Reading a basic, greasy patch: a nanobody against an archaeal GIY-YIG domain protein

Near the very start of the target chain, an arginine reaches out from a flexible loop, and it gives this binding site much of its character. A long, positively charged side chain can pair with an acid, lie flat against an aromatic ring, or repel another positive charge. The target was a GIY-YIG domain-containing protein from Archaeoglobales, and the binder was a nanobody, a small single-domain antibody. GIY-YIG domains are best known from enzymes that cut DNA. Structures and outcomes alike were computed, not measured: everything said here about effects is a plausible but untested prediction from a structural model.

Target sequence: MVKGRSYILVLKLDRESIVEVGALGKIVFKPGYYLYVGSAKVGVSRICRHFRREKKLKWHIDYLSVVAEPLHAYLFHREECDVAAMLAERFECIPRFGCSDCLCRSHLFYSAKLPTFHAPILRPEDCR
Starting nanobody sequence: QVQLQESGGGLVQPGGSLRLSCAASGSISDFHYMGWYRQPPGKQREWVATIFNEGIRIYADSVKGRFAISRDNAKNTVYLQMNDLKPEDTAVYYCNAYRTSELSWGQGTQVTVSS

Predicted starting complex, target first:
Amino acid sequence: MVKGRSYILVLKLDRESIVEVGALGKIVFKPGYYLYVGSAKVGVSRICRHFRREKKLKWHIDYLSVVAEPLHAYLFHREECDVAAMLAERFECIPRFGCSDCLCRSHLFYSAKLPTFHAPILRPEDCR
Amino acid sequence: QVQLQESGGGLVQPGGSLRLSCAASGSISDFHYMGWYRQPPGKQREWVATIFNEGIRIYADSVKGRFAISRDNAKNTVYLQMNDLKPEDTAVYYCNAYRTSELSWGQGTQVTVSS
Repeated sequence: MVKGRSYILVLKLDRESIVEVGALGKIVFKPGYYLYVGSAKVGVSRICRHFRREKKLKWHIDYLSVVAEPLHAYLFHREECDVAAMLAERFECIPRFGCSDCLCRSHLFYSAKLPTFHAPILRPEDCR
Repeated sequence: QVQLQESGGGLVQPGGSLRLSCAASGSISDFHYMGWYRQPPGKQREWVATIFNEGIRIYADSVKGRFAISRDNAKNTVYLQMNDLKPEDTAVYYCNAYRTSELSWGQGTQVTVSS
């Protein structure tokens, strides 16, 4: 059975923030942890970009990462939308975030506590 | 389907070292990643280390600083150097590899850390 490659990026937001997220407009983000689902099919270096401070605002997640600190990413041997569906069963979502043409409600989720997963972990220091 | 074969397991005293090998039946230069997992007695399989084709290496917190993953493309082999071994490192160690949307697993090699 063929499976894709995806990741969950975990970000920490220390204080409530209002962020202009491109075409989605202004969104109020409460403090806590955010789980962003992305594709890893182009390689692990794409994930490492999220840990760098200097980047162009291209994707919805780029706007959030201005105020939220990326902590680490969990790696999965699963399709991106399958991982998003898994998260939707357990975490509240930020609607329409990062999902322009899929059936998913969102690729960004919220947790008040630091979530953990049984999966390989990529940390900022691994990208040096 | 790529076949993977682990070797190098055995009985070792606490504080000792072992080097595990994982030989692939074909070229490993095209793999997106290769890695090591382990299954301790009575527990679920857990991730240990991964080496990506891009050269990035990642490790579980429990082994960071003690274990080192590496590869030798000429020998189509991935290694796990295990130093400062502890009784909790006792497990069956499995190699895996991901290539072209296909995930392959080895048969496993037993590592026992005991006085």

Residues are numbered sequentially along each chain as shown, not by an antibody numbering scheme.

The arginine is the target's Arg5. Around it lie more basic residues, Lys3, Lys41 and His77. Further along, the surface turns greasy, with Val44, Leu75, Pro120, Ile121 and Leu122, and it ends near the acid Asp126 and the basic Arg123. In the starting model, the binder's His32 (CDR1) and Tyr98 (CDR3) leaned on Arg5, and Tyr98 and Leu103 (CDR3) rested against His77. From CDR2, Phe52, Ile56 and Ile58 covered the greasy part, while the side chain of Glu54 hydrogen-bonded to the backbone of Val44. In the framework, Trp47 lay on Pro120 and Ile121, Asp61 formed a salt bridge with Arg123, and Lys64 sat uncomfortably near that same arginine. This design was the first template. Each candidate was compared with the current template and replaced it only if it was predicted to be better.

The first candidate carried four mutations: H32E in CDR1, I58W in CDR2, and Y98H and S101Y in CDR3. In the template, His32 touched Arg5, Ile58 sat against Leu122 and Asp126, Tyr98 covered Arg5 and His77, and Ser101 only grazed Met1, Val2 and Lys3. The modelled interaction became far weaker, and the template stayed. The model could not settle on a way to dock this candidate, so there were no new contacts to read. With four changes made at once, the loss cannot be assigned to any one of them.

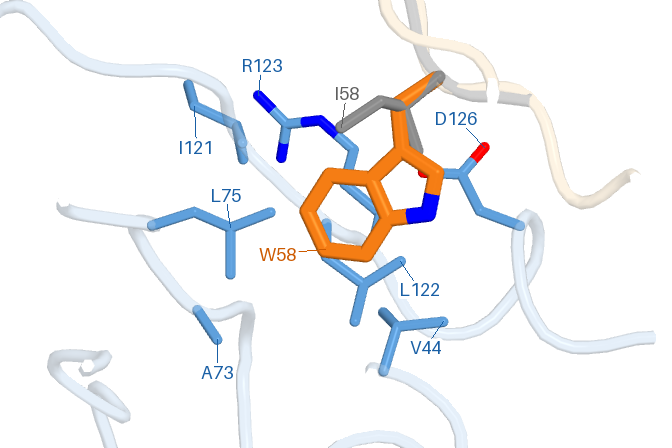
Close-up of I58W laid onto the earlier design's pose, with the old side chain in gray, the new one in orange and target residues including Leu122, Arg123 and Asp126 in blue. Here and below, any dashes link polar atoms that lie close in one sampled model; the text goes by what most predictions agree on, which may be fewer bonds.

The next candidate combined Y33R in CDR1, I56L in CDR2, and S101Y and L103N in CDR3. Tyr33 had made slight contact with His77, Ile56 had rested on Val44 and Asp126, Ser101 had grazed the target's first residues, and Leu103 had lain against His77. Predicted affinity fell sharply, and the template was kept. Again no dependable docked arrangement emerged. Bringing an arginine toward a surface that already holds Arg5 and His77 may have added repulsion, but the other three mutations could equally be involved.

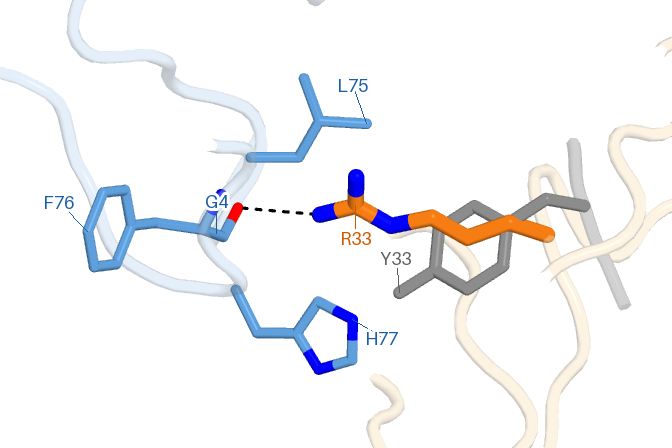
Close-up of Y33R, with the target's Gly4, Leu75, Phe76 and His77.

A single mutation followed, F52Y in CDR2. Phe52 lay against Val44 and Leu75, two greasy target residues. The modelled interaction got weaker, so Phe52 stayed. Tyr52 kept both of those contacts, and Glu54 even gained a hydrogen bond to the backbone of Ser45, so the contact list does not account for the loss. One possible reason is that the hydroxyl group tyrosine adds was poorly suited to greasy surroundings.

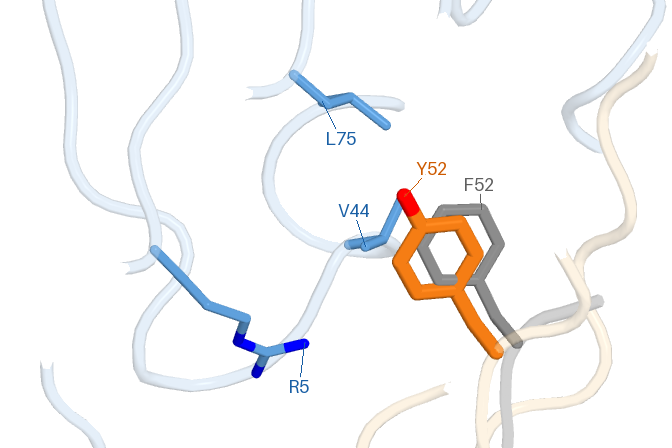
Close-up of F52Y, with the target's Arg5, Val44 and Leu75.

Attention then moved to CDR2 position 58, with I58L alone. Ile58 touched Leu122 and Asp126. Leucine has the same number of atoms and is just as greasy, but it branches at a different point. Even so, predicted affinity dropped by a large margin, and the template did not change. The model lost its firm placement of the binder. Since greasiness was preserved, the shape of the side chain is the likelier issue.

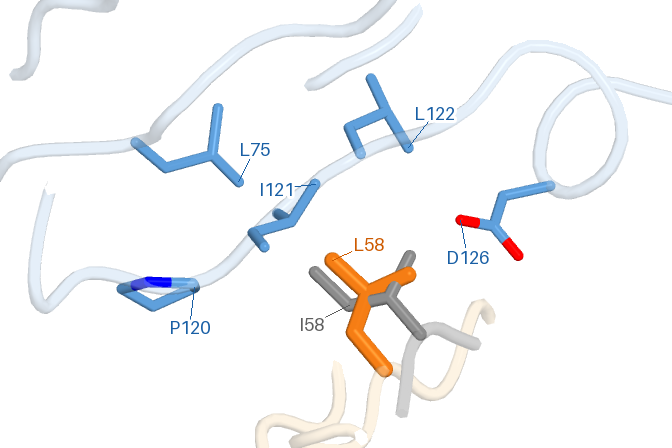
Close-up of I58L, with the target's Leu75, Pro120, Ile121, Leu122 and Asp126.

The same residue was changed again, this time by I58V. Valine keeps isoleucine's branch close to the backbone but is one carbon shorter, and the residue it replaced had the same two partners, Leu122 and Asp126. This candidate too was predicted to bind far more weakly, and the template carried on unchanged. No reliable pose was found. The missing carbon may have left the spot underfilled, which again points to a close fit around isoleucine.

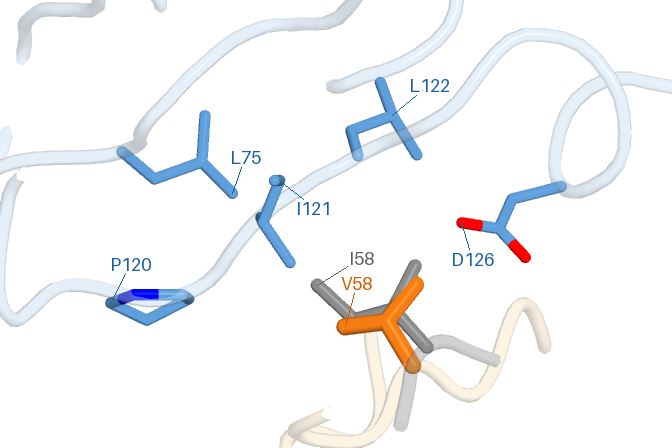
Close-up of I58V, with the target's Leu75, Pro120, Ile121, Leu122 and Asp126.

In CDR3, S101N replaced a small polar residue with a larger one that is also polar and uncharged. Ser101 had made only light contact with Met1, Val2 and Lys3. Predicted affinity held level, and without a gain the mutation was not carried forward. Asn101 still touched Val2 and Lys3 only lightly, which fits the flat result: a little more polar bulk seemed to make little difference here.

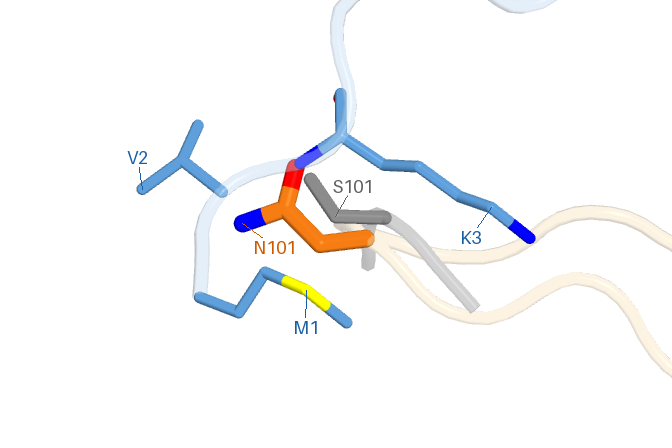
Close-up of S101N, with the target's Met1, Val2 and Lys3.

The next candidate put an acid at the same place, S101D, where serine had grazed those same three residues. The modelled interaction got stronger, and the candidate became the new template. The direct contacts of Asp101 were still light, and Tyr98 lost its contact with His77, so the contacts alone do not explain the gain. Asparagine and aspartate are nearly the same size, however, so the negative charge, placed near a basic part of the target, is the likely difference.

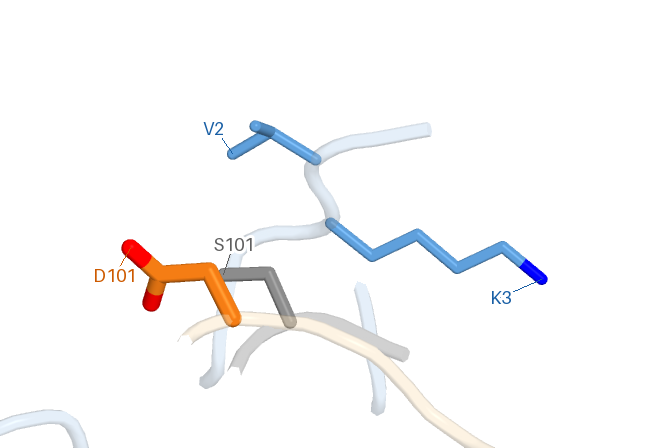
Close-up of S101D, with the target's Val2 and Lys3.

With Asp101 in place, a candidate brought together E54L and I56H in CDR2 and E102Y and L103N in CDR3. The side chain of Glu54 hydrogen-bonded to the backbone of Val44 and also lay against that residue. Ile56 touched Val44 and Asp126, Glu102 came only lightly near Met1, and Leu103 rested on His77. Predicted affinity fell a long way, and the template was retained. The model had no trustworthy pose to offer. Leucine cannot replace glutamate's side-chain hydrogen bond, which may have contributed, though nothing here separates that mutation from the other three.

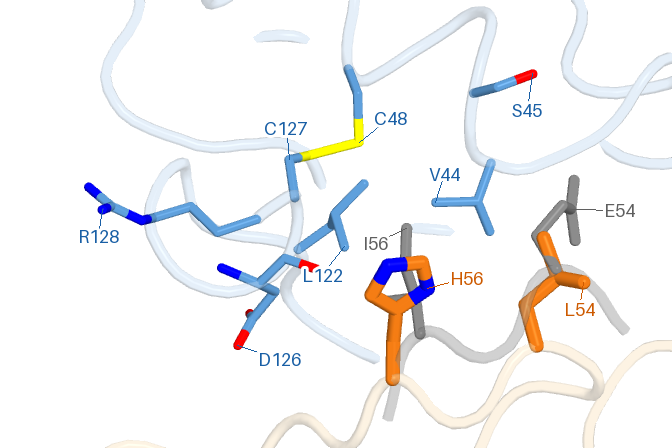
Close-up of I56H and E54L, with the target's Val44, Ser45, Cys48, Leu122, Asp126, Cys127 and Arg128.

CDR1 was next, with Y33E. In the current template, Tyr33 hydrogen-bonded to His77 and lay against it. The acid made the modelled interaction stronger, and the candidate was adopted as the template. Glu33 formed a salt bridge with Arg5 and kept a hydrogen bond to His77. Elsewhere, Asp101 now paired with Lys41, Tyr98 regained His77, and Glu54 added a bond to the backbone of Ser45. In exchange, His32 moved off Arg5, and Glu54 and Ile56 no longer rested on Val44. Opposite charges meeting at Arg5 offer the simplest explanation.

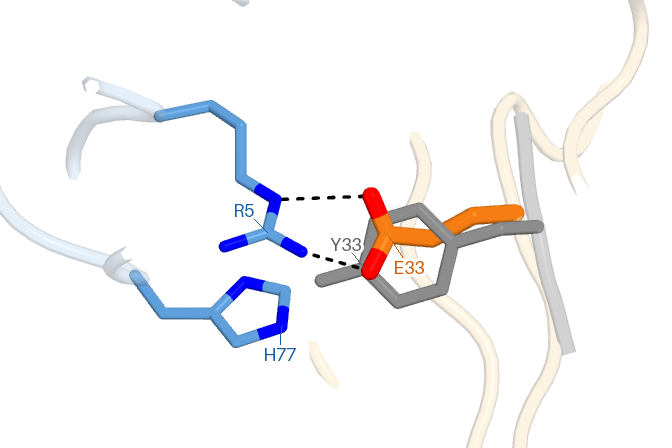
Close-up of Y33E, with the target's Arg5 and His77.

A CDR3 mutation, E102V, was then tried alone. In this template Glu102 had no lasting contact with the target. Predicted affinity was essentially unchanged, so the template stayed as it was. Val102 came only lightly near Val2. A side chain with so little to do at the interface could plausibly be exchanged at little cost.

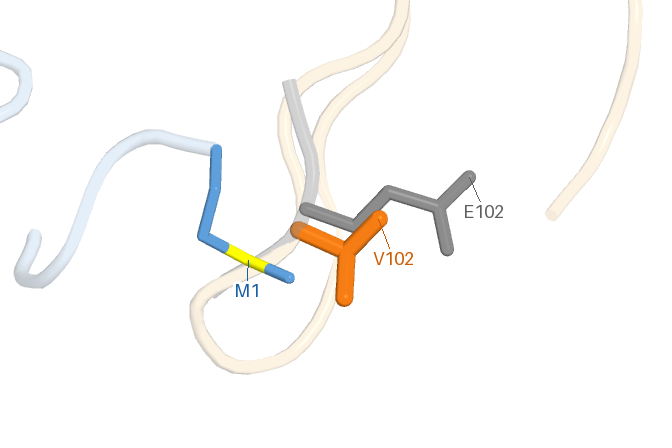
Close-up of E102V, with the target's Met1.

Y98N tested the aromatic ring in CDR3. Tyr98 covered both Arg5 and His77. The modelled interaction got weaker, and Tyr98 was kept. Asn98 still reached His77 but no longer covered Arg5, and Glu33 lost its hydrogen bond to His77. Asparagine is smaller and has no aromatic ring, so it probably could not cover both target residues.

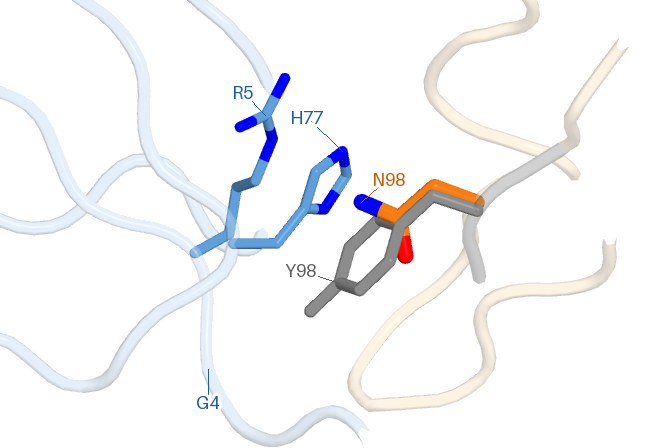
Close-up of Y98N, with the target's Gly4, Arg5 and His77.

The course then returned to CDR2 with I58H, where isoleucine still sat against Leu122 and Asp126. Predicted affinity fell heavily, and the template was unchanged. This time there was a pose to inspect, and it looked busy. His58 touched Pro120, Ile121, Leu122 and Asp126, and it hydrogen-bonded to Asp126 and to the backbone of Ile121, while His32 came to rest on Lys41. These added contacts do not explain the loss. They are a reminder that a longer list of contacts need not mean better predicted binding. A polar ring may simply be a poor match for a spot shaped around isoleucine.

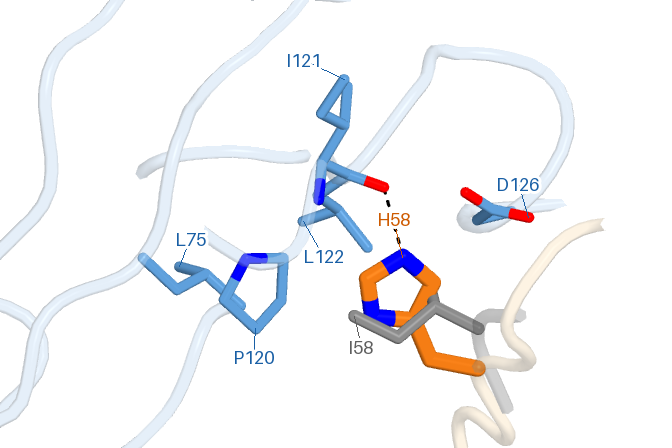
Close-up of I58H, with the target's Leu75, Pro120, Ile121, Leu122 and Asp126.

I58K put a long, charged chain in the same place, against the same Leu122 and Asp126. Asp126 might seem to invite a positive charge. Yet predicted affinity collapsed once more, and isoleucine remained. The model could not place the binder dependably. Lysine differs from isoleucine in both shape and charge, and either could be unwelcome beside the greasy residues.

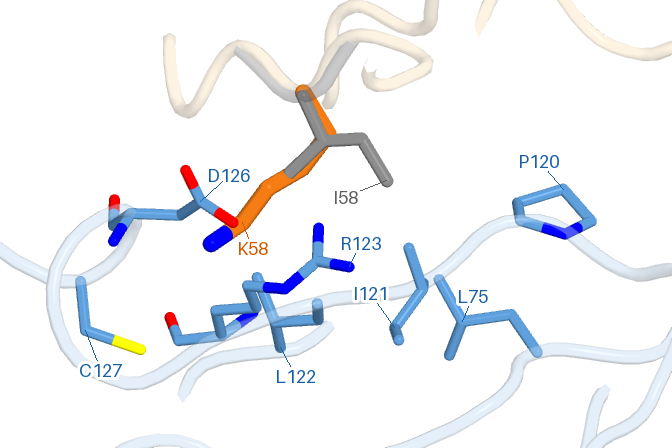
Close-up of I58K laid onto the earlier design's pose, with target residues including Leu122, Arg123, Asp126 and Cys127.

M34V, in CDR1, changed a residue with no lasting target contact. The modelled interaction was about as strong as before, and the template was left alone. Val34 did not touch the target either, although Tyr98 gained a hydrogen bond to the backbone of Lys3. Swapping one greasy residue for another away from the interface would be expected to matter little.

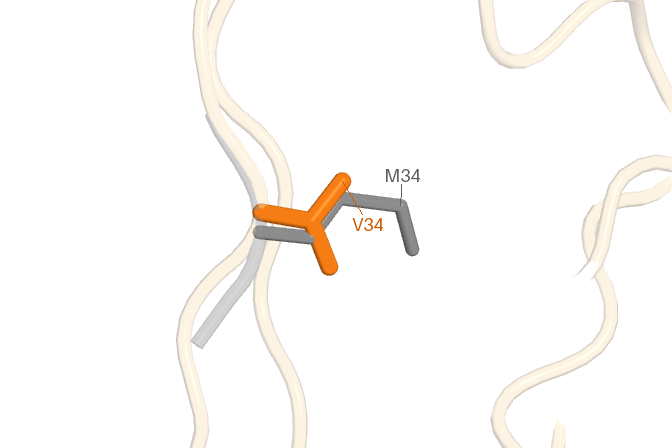
Close-up of M34V, with no target residue near enough to be drawn.

The following candidate joined H32D in CDR1 with Y98F, R99V and E102V in CDR3. His32 had only skimmed Lys41, Tyr98 covered Arg5 and His77, and Arg99 and Glu102 had no lasting contact. Predicted affinity rose, and all four mutations entered the template. Phe98 covered Lys3 as well as Arg5 and His77, while Asp32 lightly touched Arg5. Val99 and Val102 stayed clear of the target. Glu33 now also lay against His77, and Asp101 gained a backbone-to-backbone hydrogen bond with Lys3 and no longer sat close to the like-charged Glu79. E102V had been neutral by itself, so the gain probably lay with the other mutations or with the combination, but no single one can be credited.

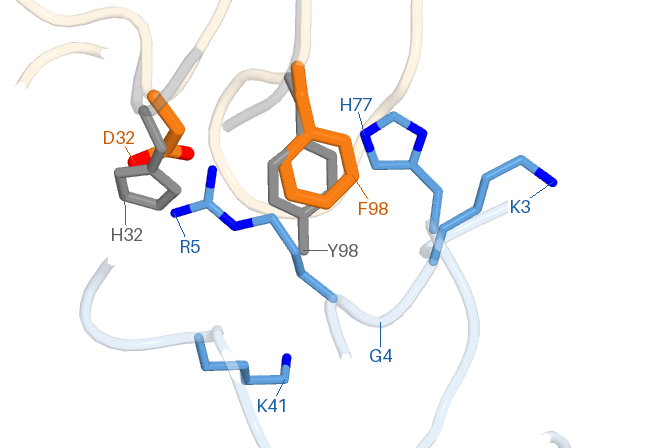
Close-up of Y98F and H32D, with the target's Lys3, Gly4, Arg5, Lys41 and His77.

F98G then removed the new ring, which had covered Lys3, Arg5 and His77. The modelled interaction weakened, and Phe98 stayed. Gly98 made only slight contact with Arg5, and Leu103 lost its hold on Lys3. Asp32 did form a salt bridge with Arg5, but this evidently did not make up the difference. The likeliest reason is the loss of the large aromatic surface.

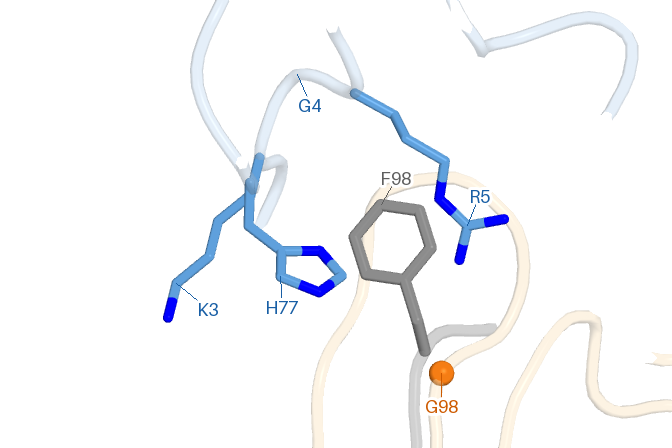
Close-up of F98G, with the target's Lys3, Gly4, Arg5 and His77.

Another candidate combined F52P, E54Q and I56L in CDR2 with L103F in CDR3. Phe52 touched Val44 and Leu75. Glu54 lay against Gly43, and its side chain hydrogen-bonded to the backbone of Val44 and Ser45. Ile56 rested on Asp126, and Leu103 on Lys3 and His77. Predicted affinity fell far below the template's, and none of the four was kept. No believable docked pose came out. Proline lacks phenylalanine's aromatic ring, which may have hurt, but the mutations were not tested apart.

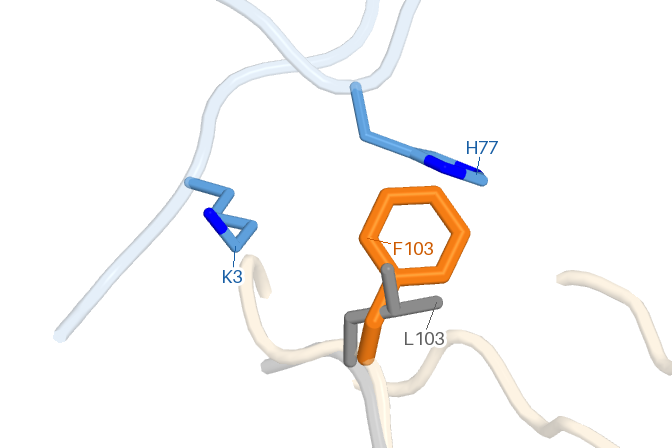
Close-up of L103F laid onto the earlier design's pose, with the target's Lys3 and His77.

That was the end of the series, and the template at that point was the overall best: the starting nanobody with H32D, Y33E, Y98F, R99V, S101D and E102V. Its predicted affinity was far above that of the starting design, and the model placed it with confidence.

Final nanobody sequence: QVQLQESGGGLVQPGGSLRLSCAASGSISDFDEMGWYRQPPGKQREWVATIFNEGIRIYADSVKGRFAISRDNAKNTVYLQMNDLKPEDTAVYYCNAFVTDVLSWGQGTQVTVSS

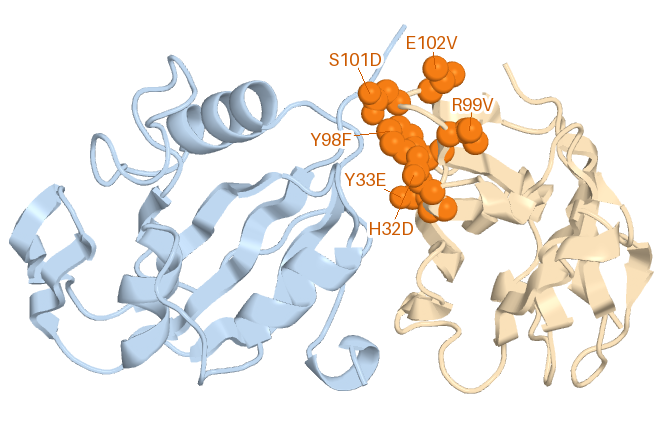
The whole final complex, with the target in pale blue, the binder in pale orange and the side chains that differ from the start shown as orange spheres.

What did the predictions favor against this target? At its basic end, they favored acids on the binder. Glu33 paired with Arg5, and Asp101 paired with Lys41. At position 101 the uncharged asparagine brought no gain, while tyrosine appeared only in failed combinations. Arginine at 33 likewise failed only in company, but extra positive charge facing this region looks unwise. Position 98 called for a broad aromatic side chain over Arg5 and His77: asparagine and glycine each weakened the modelled interaction. Whether phenylalanine is better there than tyrosine remains open.

Across the greasy part, the clearest lesson was to leave Ile58 alone. Leucine, valine, histidine and lysine each caused a large predicted loss, and tryptophan failed within a combination. Phe52 was also best kept, since even tyrosine was worse. For Glu54, Ile56 and Leu103, the evidence is softer, because their replacements were tried only in groups that failed. Keeping glutamate's side-chain hydrogen bonds and the two greasy residues is the cautious choice. Trp47 and Asp61 held their contacts with Pro120, Ile121 and Arg123 but were never varied, and Lys64, close to the like-charged Arg123, was not tested either. Positions 34 and 102 tolerated valine, so they seem to offer more freedom than the residues that carry the interface.